# Designing a minibinder against a phage head-tail adapter protein

The target is a phage head-tail adapter protein from Peptoniphilus, or possibly one domain of it.

Target sequence: MTIFETVKELIFIDQEITASQEKLLNTIVDLTTKKLLSKLQDKEVPEQLEHIVIEVSIIRYNRLGSEGMSKESQDGRSIEFNNNDFKDFEDEIADYLNGLNKNTHKSRVRFL

Starting binder, 84 residues: DPDDEEELKELKHIIRKGFRIIARAKQNGGFRDVLNDPETIRIKRMLKDATRRLRRLYERTGNSMAYIMQRVARRLLRRLNRAQ

The site is mostly helical. It combines nonpolar target residues, including Leu10, Ile13, Ile54 and Ile58, with acidic ones such as Glu47, Glu55 and Glu92. The binder meets it with helices 1 and 4.

All structures and effects on binding described here are computer predictions, not laboratory measurements. Each design is compared with its parent, the best design up to that point.

## 1. Lys26→Ser

Lys26→Ser gives a predicted gain. Neither side chain at this helix 1 position holds a steady target contact, and the binder's Arg71 loses a hydrogen bond to the backbone of target Gln48, so the contacts do not explain the result. This design becomes the parent.

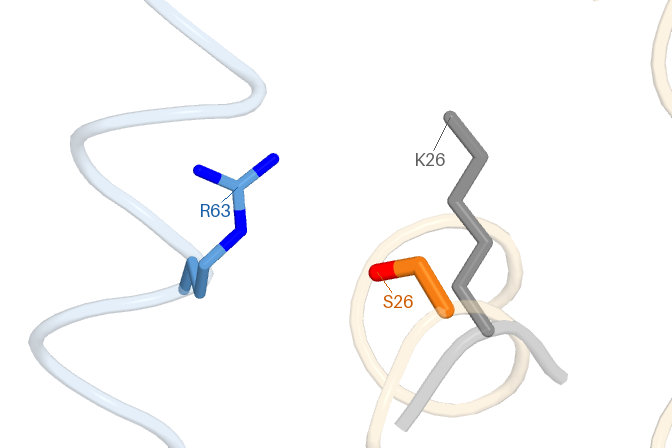
Lys26→Ser near target Arg63, with the old side chain gray, the new one orange and target residues blue. Here and below, any dashes link polar atoms that lie close in one sampled model; some don't hold up in repeat predictions, and the text doesn't count them.

## 2. Arg16→Gln/Ile68→Gln

Arg16→Gln/Ile68→Gln brings a large predicted gain. On helix 1, Gln16 retains arginine's backbone hydrogen bond to target Ile11 and its contact with target Ile13. On helix 4, Gln68 still lies against target Ile54 and adds a hydrogen bond to target Glu50. Glutamine may suit such mixed surroundings, though the credit cannot be divided. Both substitutions are kept.

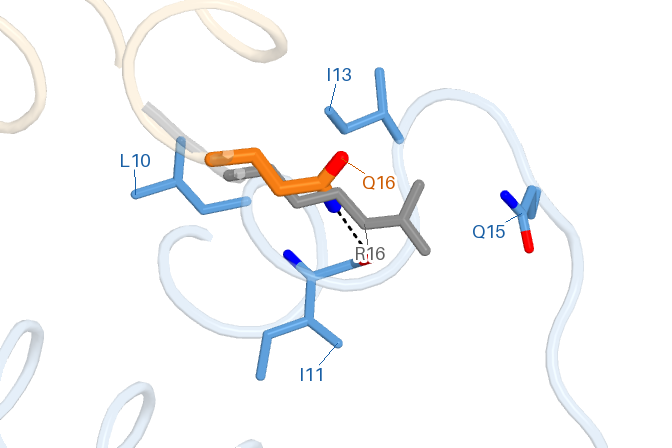
Arg16→Gln with target Leu10, Ile11 and Ile13.

## 3. Gln16→Ile/Arg71→Tyr

With Gln16→Ile/Arg71→Tyr, the predicted loss is large. The parent's Gln16 and Arg71 hydrogen-bond to the target backbone at Ile11 and Gln48, respectively. Isoleucine's side chain cannot do this, and tyrosine brings a rigid ring. Either might matter, but the complex is too uncertain for new contacts to be read. The parent stays.

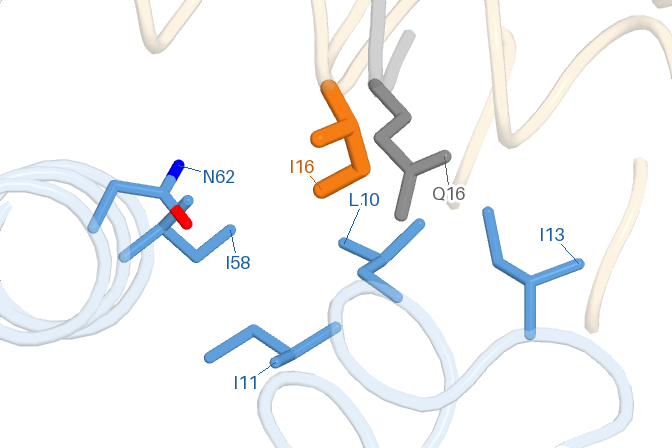
Gln16→Ile with target Leu10, Ile11 and Ile13.

## 4. Ile15→Lys

Ile15→Lys causes a large predicted loss. Like isoleucine, lysine touches target Leu10, and it even adds a hydrogen bond to that residue's backbone. However, the binder's Phe19, Met65 and Gln68 lose contact with target Glu55, Thr6 and Ile54, respectively. A charge at this nonpolar spot probably unsettles the surrounding fit, and Ile15 is retained.

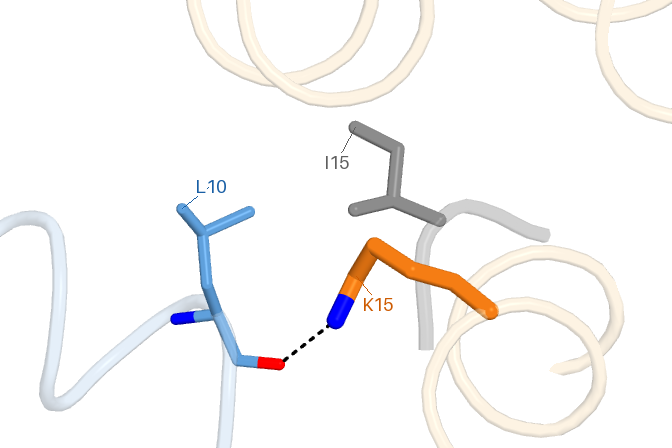
Ile15→Lys beside target Leu10.

## 5. Val72→Thr/Arg75→Asn

A predicted loss follows from Val72→Thr/Arg75→Asn, on helix 4. Valine rests against target Ile54 and Glu55, which the more polar threonine only grazes. Asn75 hydrogen-bonds to target Glu55 but gives up arginine's contact with target His51 and salt bridge to target Glu92. Either substitution could be responsible, and neither is kept.

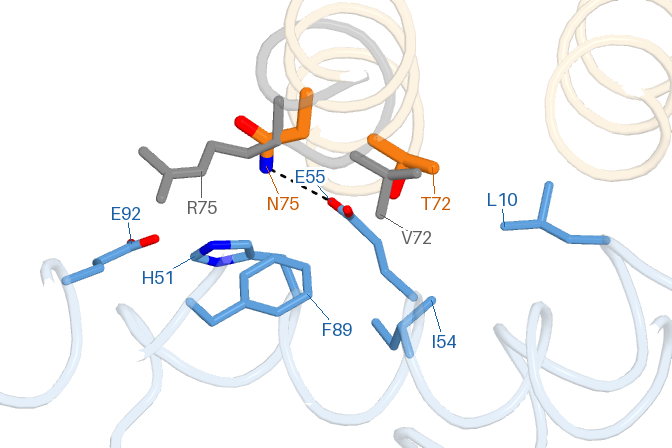
Val72→Thr/Arg75→Asn with target His51, Ile54, Glu55 and Glu92.

## 6. Ser64→Glu/Tyr67→Lys

Ser64→Glu/Tyr67→Lys leaves predicted binding essentially unchanged. Ser64 only brushes target Met1, whereas Glu64 puts a negative charge near target Glu47. Lys67 has the complementary charge but makes less contact with that glutamate than tyrosine does. Opposing effects may cancel, and the parent stands.

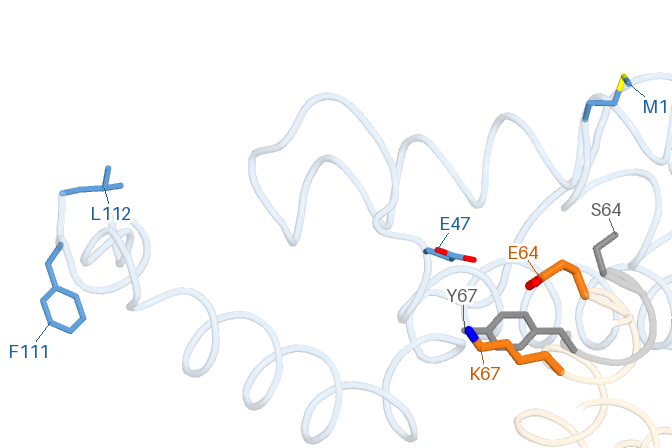
Ser64→Glu/Tyr67→Lys with target Met1 and Glu47.

## 7. Tyr67→Lys

On its own, Tyr67→Lys yields a predicted gain. Lysine again makes little contact with target Glu47, although its charge suits that neighbor. Nearby, the binder's Gln68 gains a hydrogen bond to target Thr6, and its Arg71 shifts a backbone hydrogen bond from target Gln48 to Glu47. Lys67 is carried forward, and the comparison suggests that Glu64 masks its benefit in design 6.

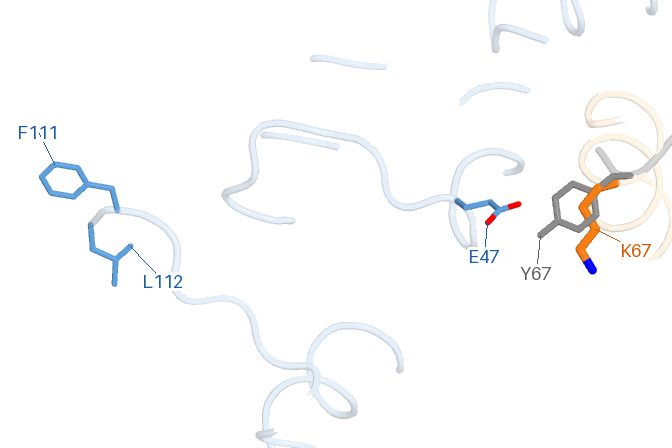
Tyr67→Lys with target Glu47, Phe111 and Leu112.

## 8. Asn81→Leu

Asn81→Leu makes no appreciable difference to predicted binding. Neither residue at this helix 4 position steadily touches the target, so the added nonpolar surface has no partner. Asn81 stays.

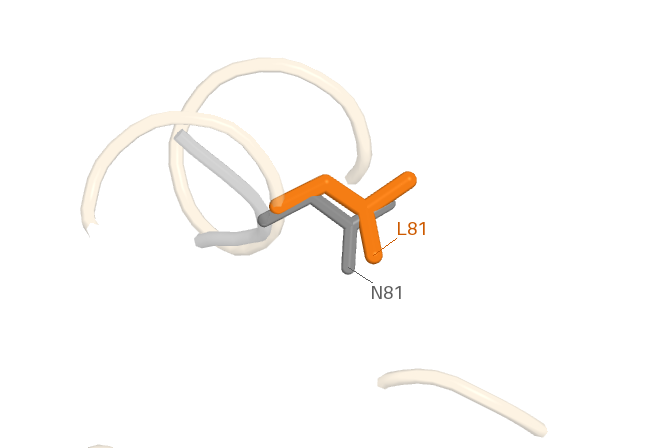
Asn81→Leu, with no target residue close enough to be drawn.

## 9. Gln27→Asn/Ser64→Glu

Gln27→Asn/Ser64→Glu produces a predicted loss. The shorter Asn27, on helix 1, drops glutamine's hydrogen bond to target Ser66. Glu64 forfeits the bond that serine now makes to the backbone of target Met1 and again approaches target Glu47. Repulsion would fit design 6 as well, though Asn27 may contribute. The pair is discarded, despite a new salt bridge from the binder's Lys67 to target Glu47.

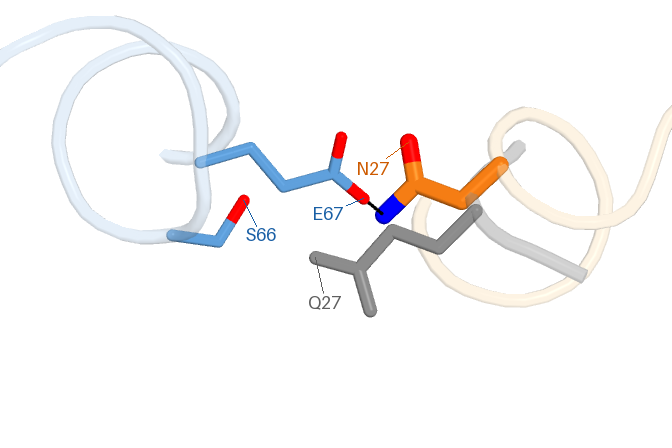
Gln27→Asn with target Ser66 and Glu67.

## 10. Leu8→Val/Phe19→Asn

The result of Leu8→Val/Phe19→Asn is a large predicted loss. Binder position 8 has no steady target contact either way. Phe19 lies across target Glu55, Ile58 and Ile59, while Asn19 only skims target Ile58 and Asn62. The binder shifts, and its Ile15 loses contact with target Leu10. Removing the nonpolar ring is the likelier cause, though it is not tested alone. The parent remains.

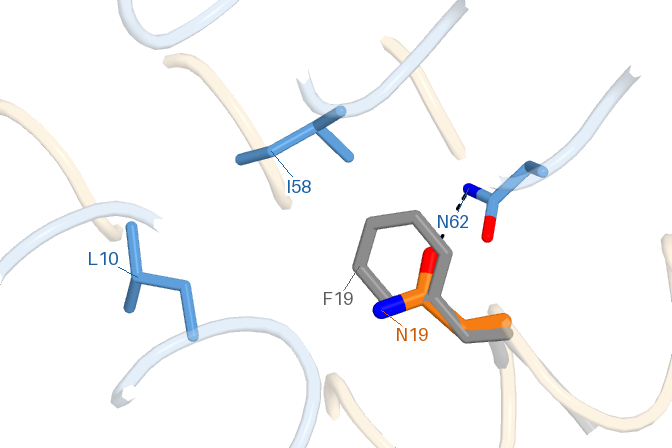
Phe19→Asn with target Leu10, Ile58 and Asn62, the old binder laid onto the new pose.

## 11. Arg71→Met/Arg75→Ser

Arg71→Met/Arg75→Ser delivers a predicted gain. Met71 preserves contact with target Gln48 and His51 without arginine's backbone hydrogen bond. Ser75 trades broad contacts, including a salt bridge to target Glu92, for a hydrogen bond to target Glu55. The binder's Arg78 now pairs with target Glu92, and its Arg79 reaches target Phe89. Thinning a cluster of arginines may let the others settle better. Both substitutions enter the parent.

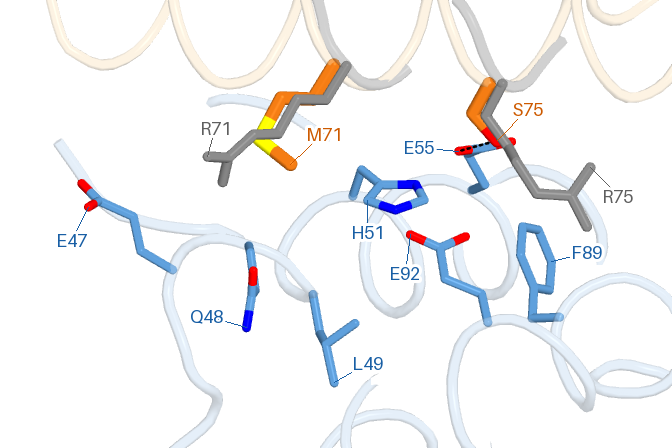
Arg71→Met/Arg75→Ser with target Gln48, His51, Glu55 and Glu92.

## 12. Lys9→Leu/Ile15→Leu

Predicted binding holds steady with Lys9→Leu/Ile15→Leu. Leu9 gives up lysine's salt bridge to target Asp14, which appears dispensable. Leu15 maintains the contact with target Leu10, consistent with a preference for a nonpolar side chain there. Neither is adopted.

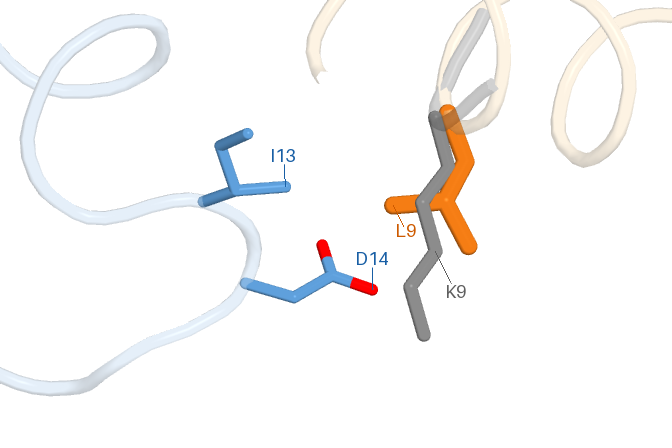
Lys9→Leu with target Ile13 and Asp14.

## 13. His13→Ile/Phe19→Ile

His13→Ile/Phe19→Ile is neutral in the prediction. At binder position 13, isoleucine makes less contact with the target's own Ile13 than histidine does. The binder's Ile19 loses the ring's contact with target Glu55 but still meets target Ile58. Together with design 10, this suggests that nonpolar character matters more than aromaticity. The parent is unchanged.

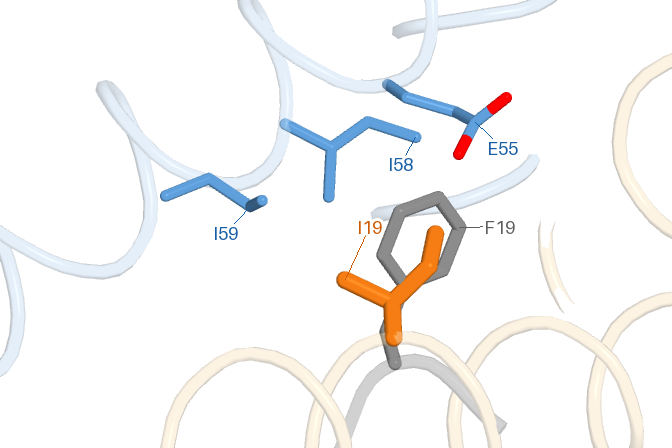
Phe19→Ile with target Glu55, Ile58 and Ile59.

## 14. Leu76→Asn/Arg79→Asn

Leu76→Asn/Arg79→Asn gives neither a predicted gain nor a loss. Binder position 76 only grazes target Glu55, before and after. Asn79 surrenders arginine's salt bridges to target Glu55 and Asp88 and most of its contact with target Phe89, at no evident cost. The pair is not kept.

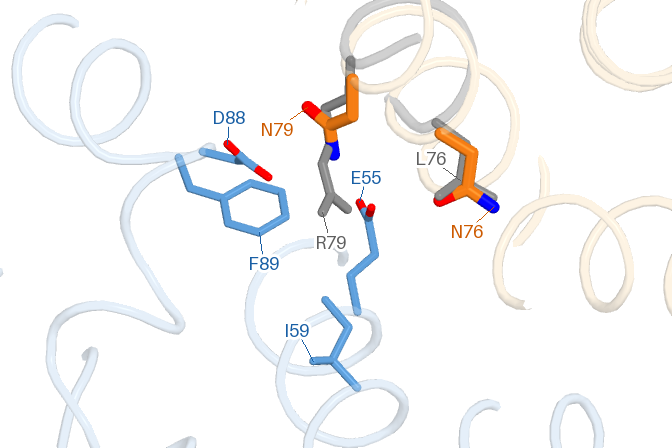
Leu76→Asn/Arg79→Asn with target Glu55, Asp88 and Phe89.

## 15. Arg79→Asn

Alone, Arg79→Asn also leaves predicted binding level. The same salt bridges disappear, so compensation by Asn76 is not needed to explain design 14. Water may compete for these charges near the helix end, limiting their worth. Arg79 stays.

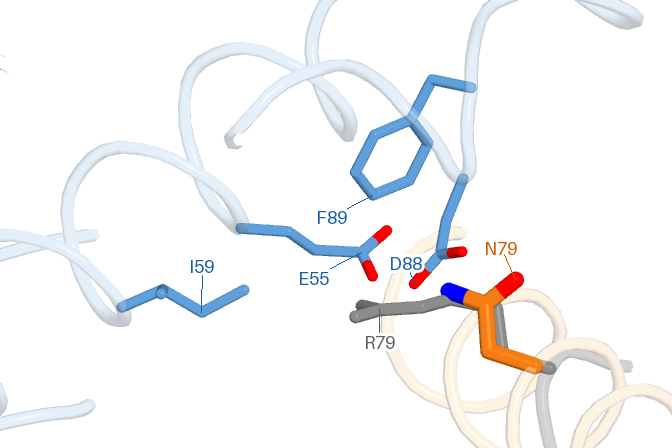
Arg79→Asn with target Glu55, Asp88 and Phe89.

## 16. Arg78→Ala

Arg78→Ala has little predicted effect. Alanine loses the salt bridge to target Glu92 and makes no steady contact in its place. That bridge is therefore unlikely to explain the predicted gain in design 11 by itself. The parent keeps Arg78.

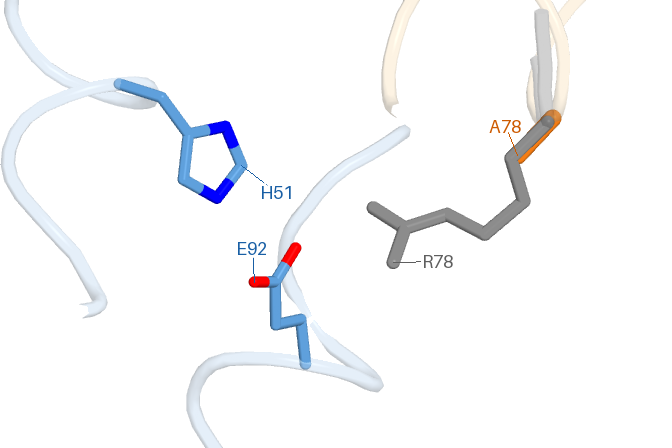
Arg78→Ala with target His51 and Glu92.

## 17. Val72→Ser

Val72→Ser leads to a predicted loss. Valine nestles against target His51, Ile54 and Glu55, which serine scarcely reaches. Threonine also loosens the fit in design 5, so this position probably needs nonpolar bulk rather than a hydroxyl. Val72 is retained.

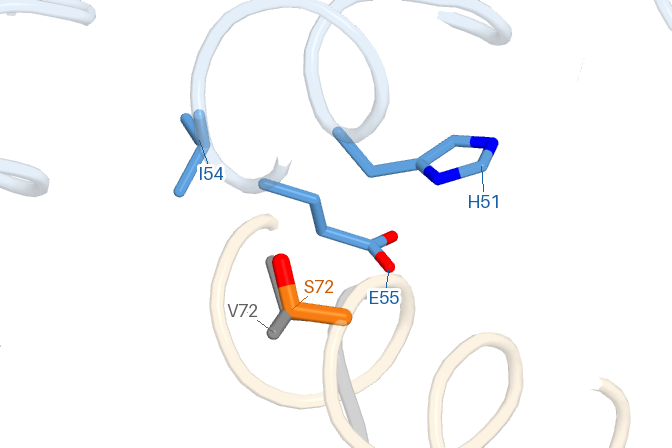
Val72→Ser with target His51, Ile54 and Glu55.

## 18. Met65→Leu/Gln68→Phe

For Met65→Leu/Gln68→Phe, the prediction is about even. Leu65 reproduces methionine's contacts with target Met1, Thr6 and Glu9. Phe68 loses hydrogen bonds to target Thr6 and Glu50 but lies against those residues, as well as target Met1 and Ile54. Broader packing may offset the lost bonds. The parent stays.

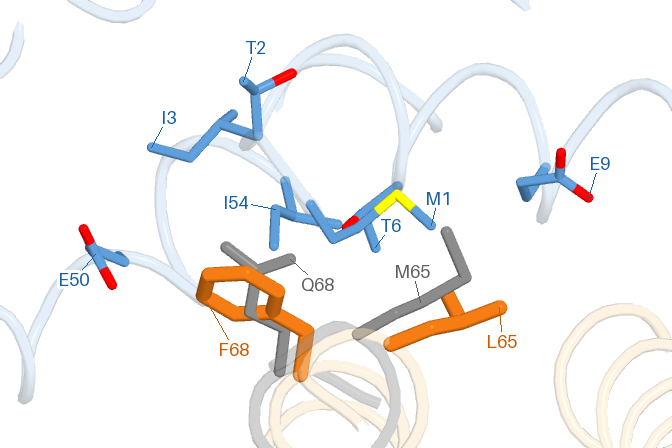
Met65→Leu/Gln68→Phe with target Met1, Thr6, Glu9, Glu50 and Ile54.

## What the target wants from a binder

The best design is design 11, a large predicted gain over the start, with a confidently modelled interface. It carries Arg16→Gln/Lys26→Ser/Tyr67→Lys/Ile68→Gln/Arg71→Met/Arg75→Ser.

Final sequence: DPDDEEELKELKHIIQKGFRIIARASQNGGFRDVLNDPETIRIKRMLKDATRRLRRLYERTGNSMAKQMQMVARSLLRRLNRAQ

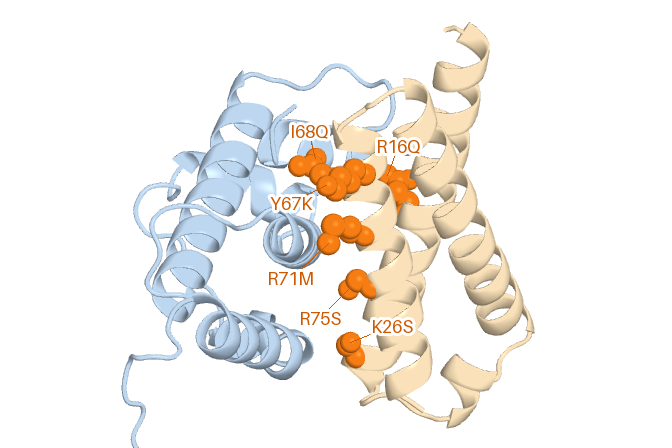
The final complex, with the target pale blue, the binder pale orange and side chains that differ from the start as orange spheres.

The predictions favor nonpolar side chains at binder positions 15, 19 and 72: isoleucine or leucine against target Leu10, phenylalanine or isoleucine against target Ile58, and valine against target His51, Ile54 and Glu55.

Around these, the favored binder has Gln16 bonding to the target backbone, Lys67 beside target Glu47, and Gln68 spanning target Thr6, Glu50 and Ile54, although phenylalanine serves there alongside Leu65. Met71 with Ser75 is preferred to the original arginines, and Ser26 helps for no visible reason. The salt bridges from binder positions 9, 78 and 79 each appear optional.

The predictions argue against lysine at binder position 15 and serine at 72. Evidence from paired substitutions also discourages asparagine at 19, glutamate at 64 near target Glu47, and the combination of Ile16 with Tyr71.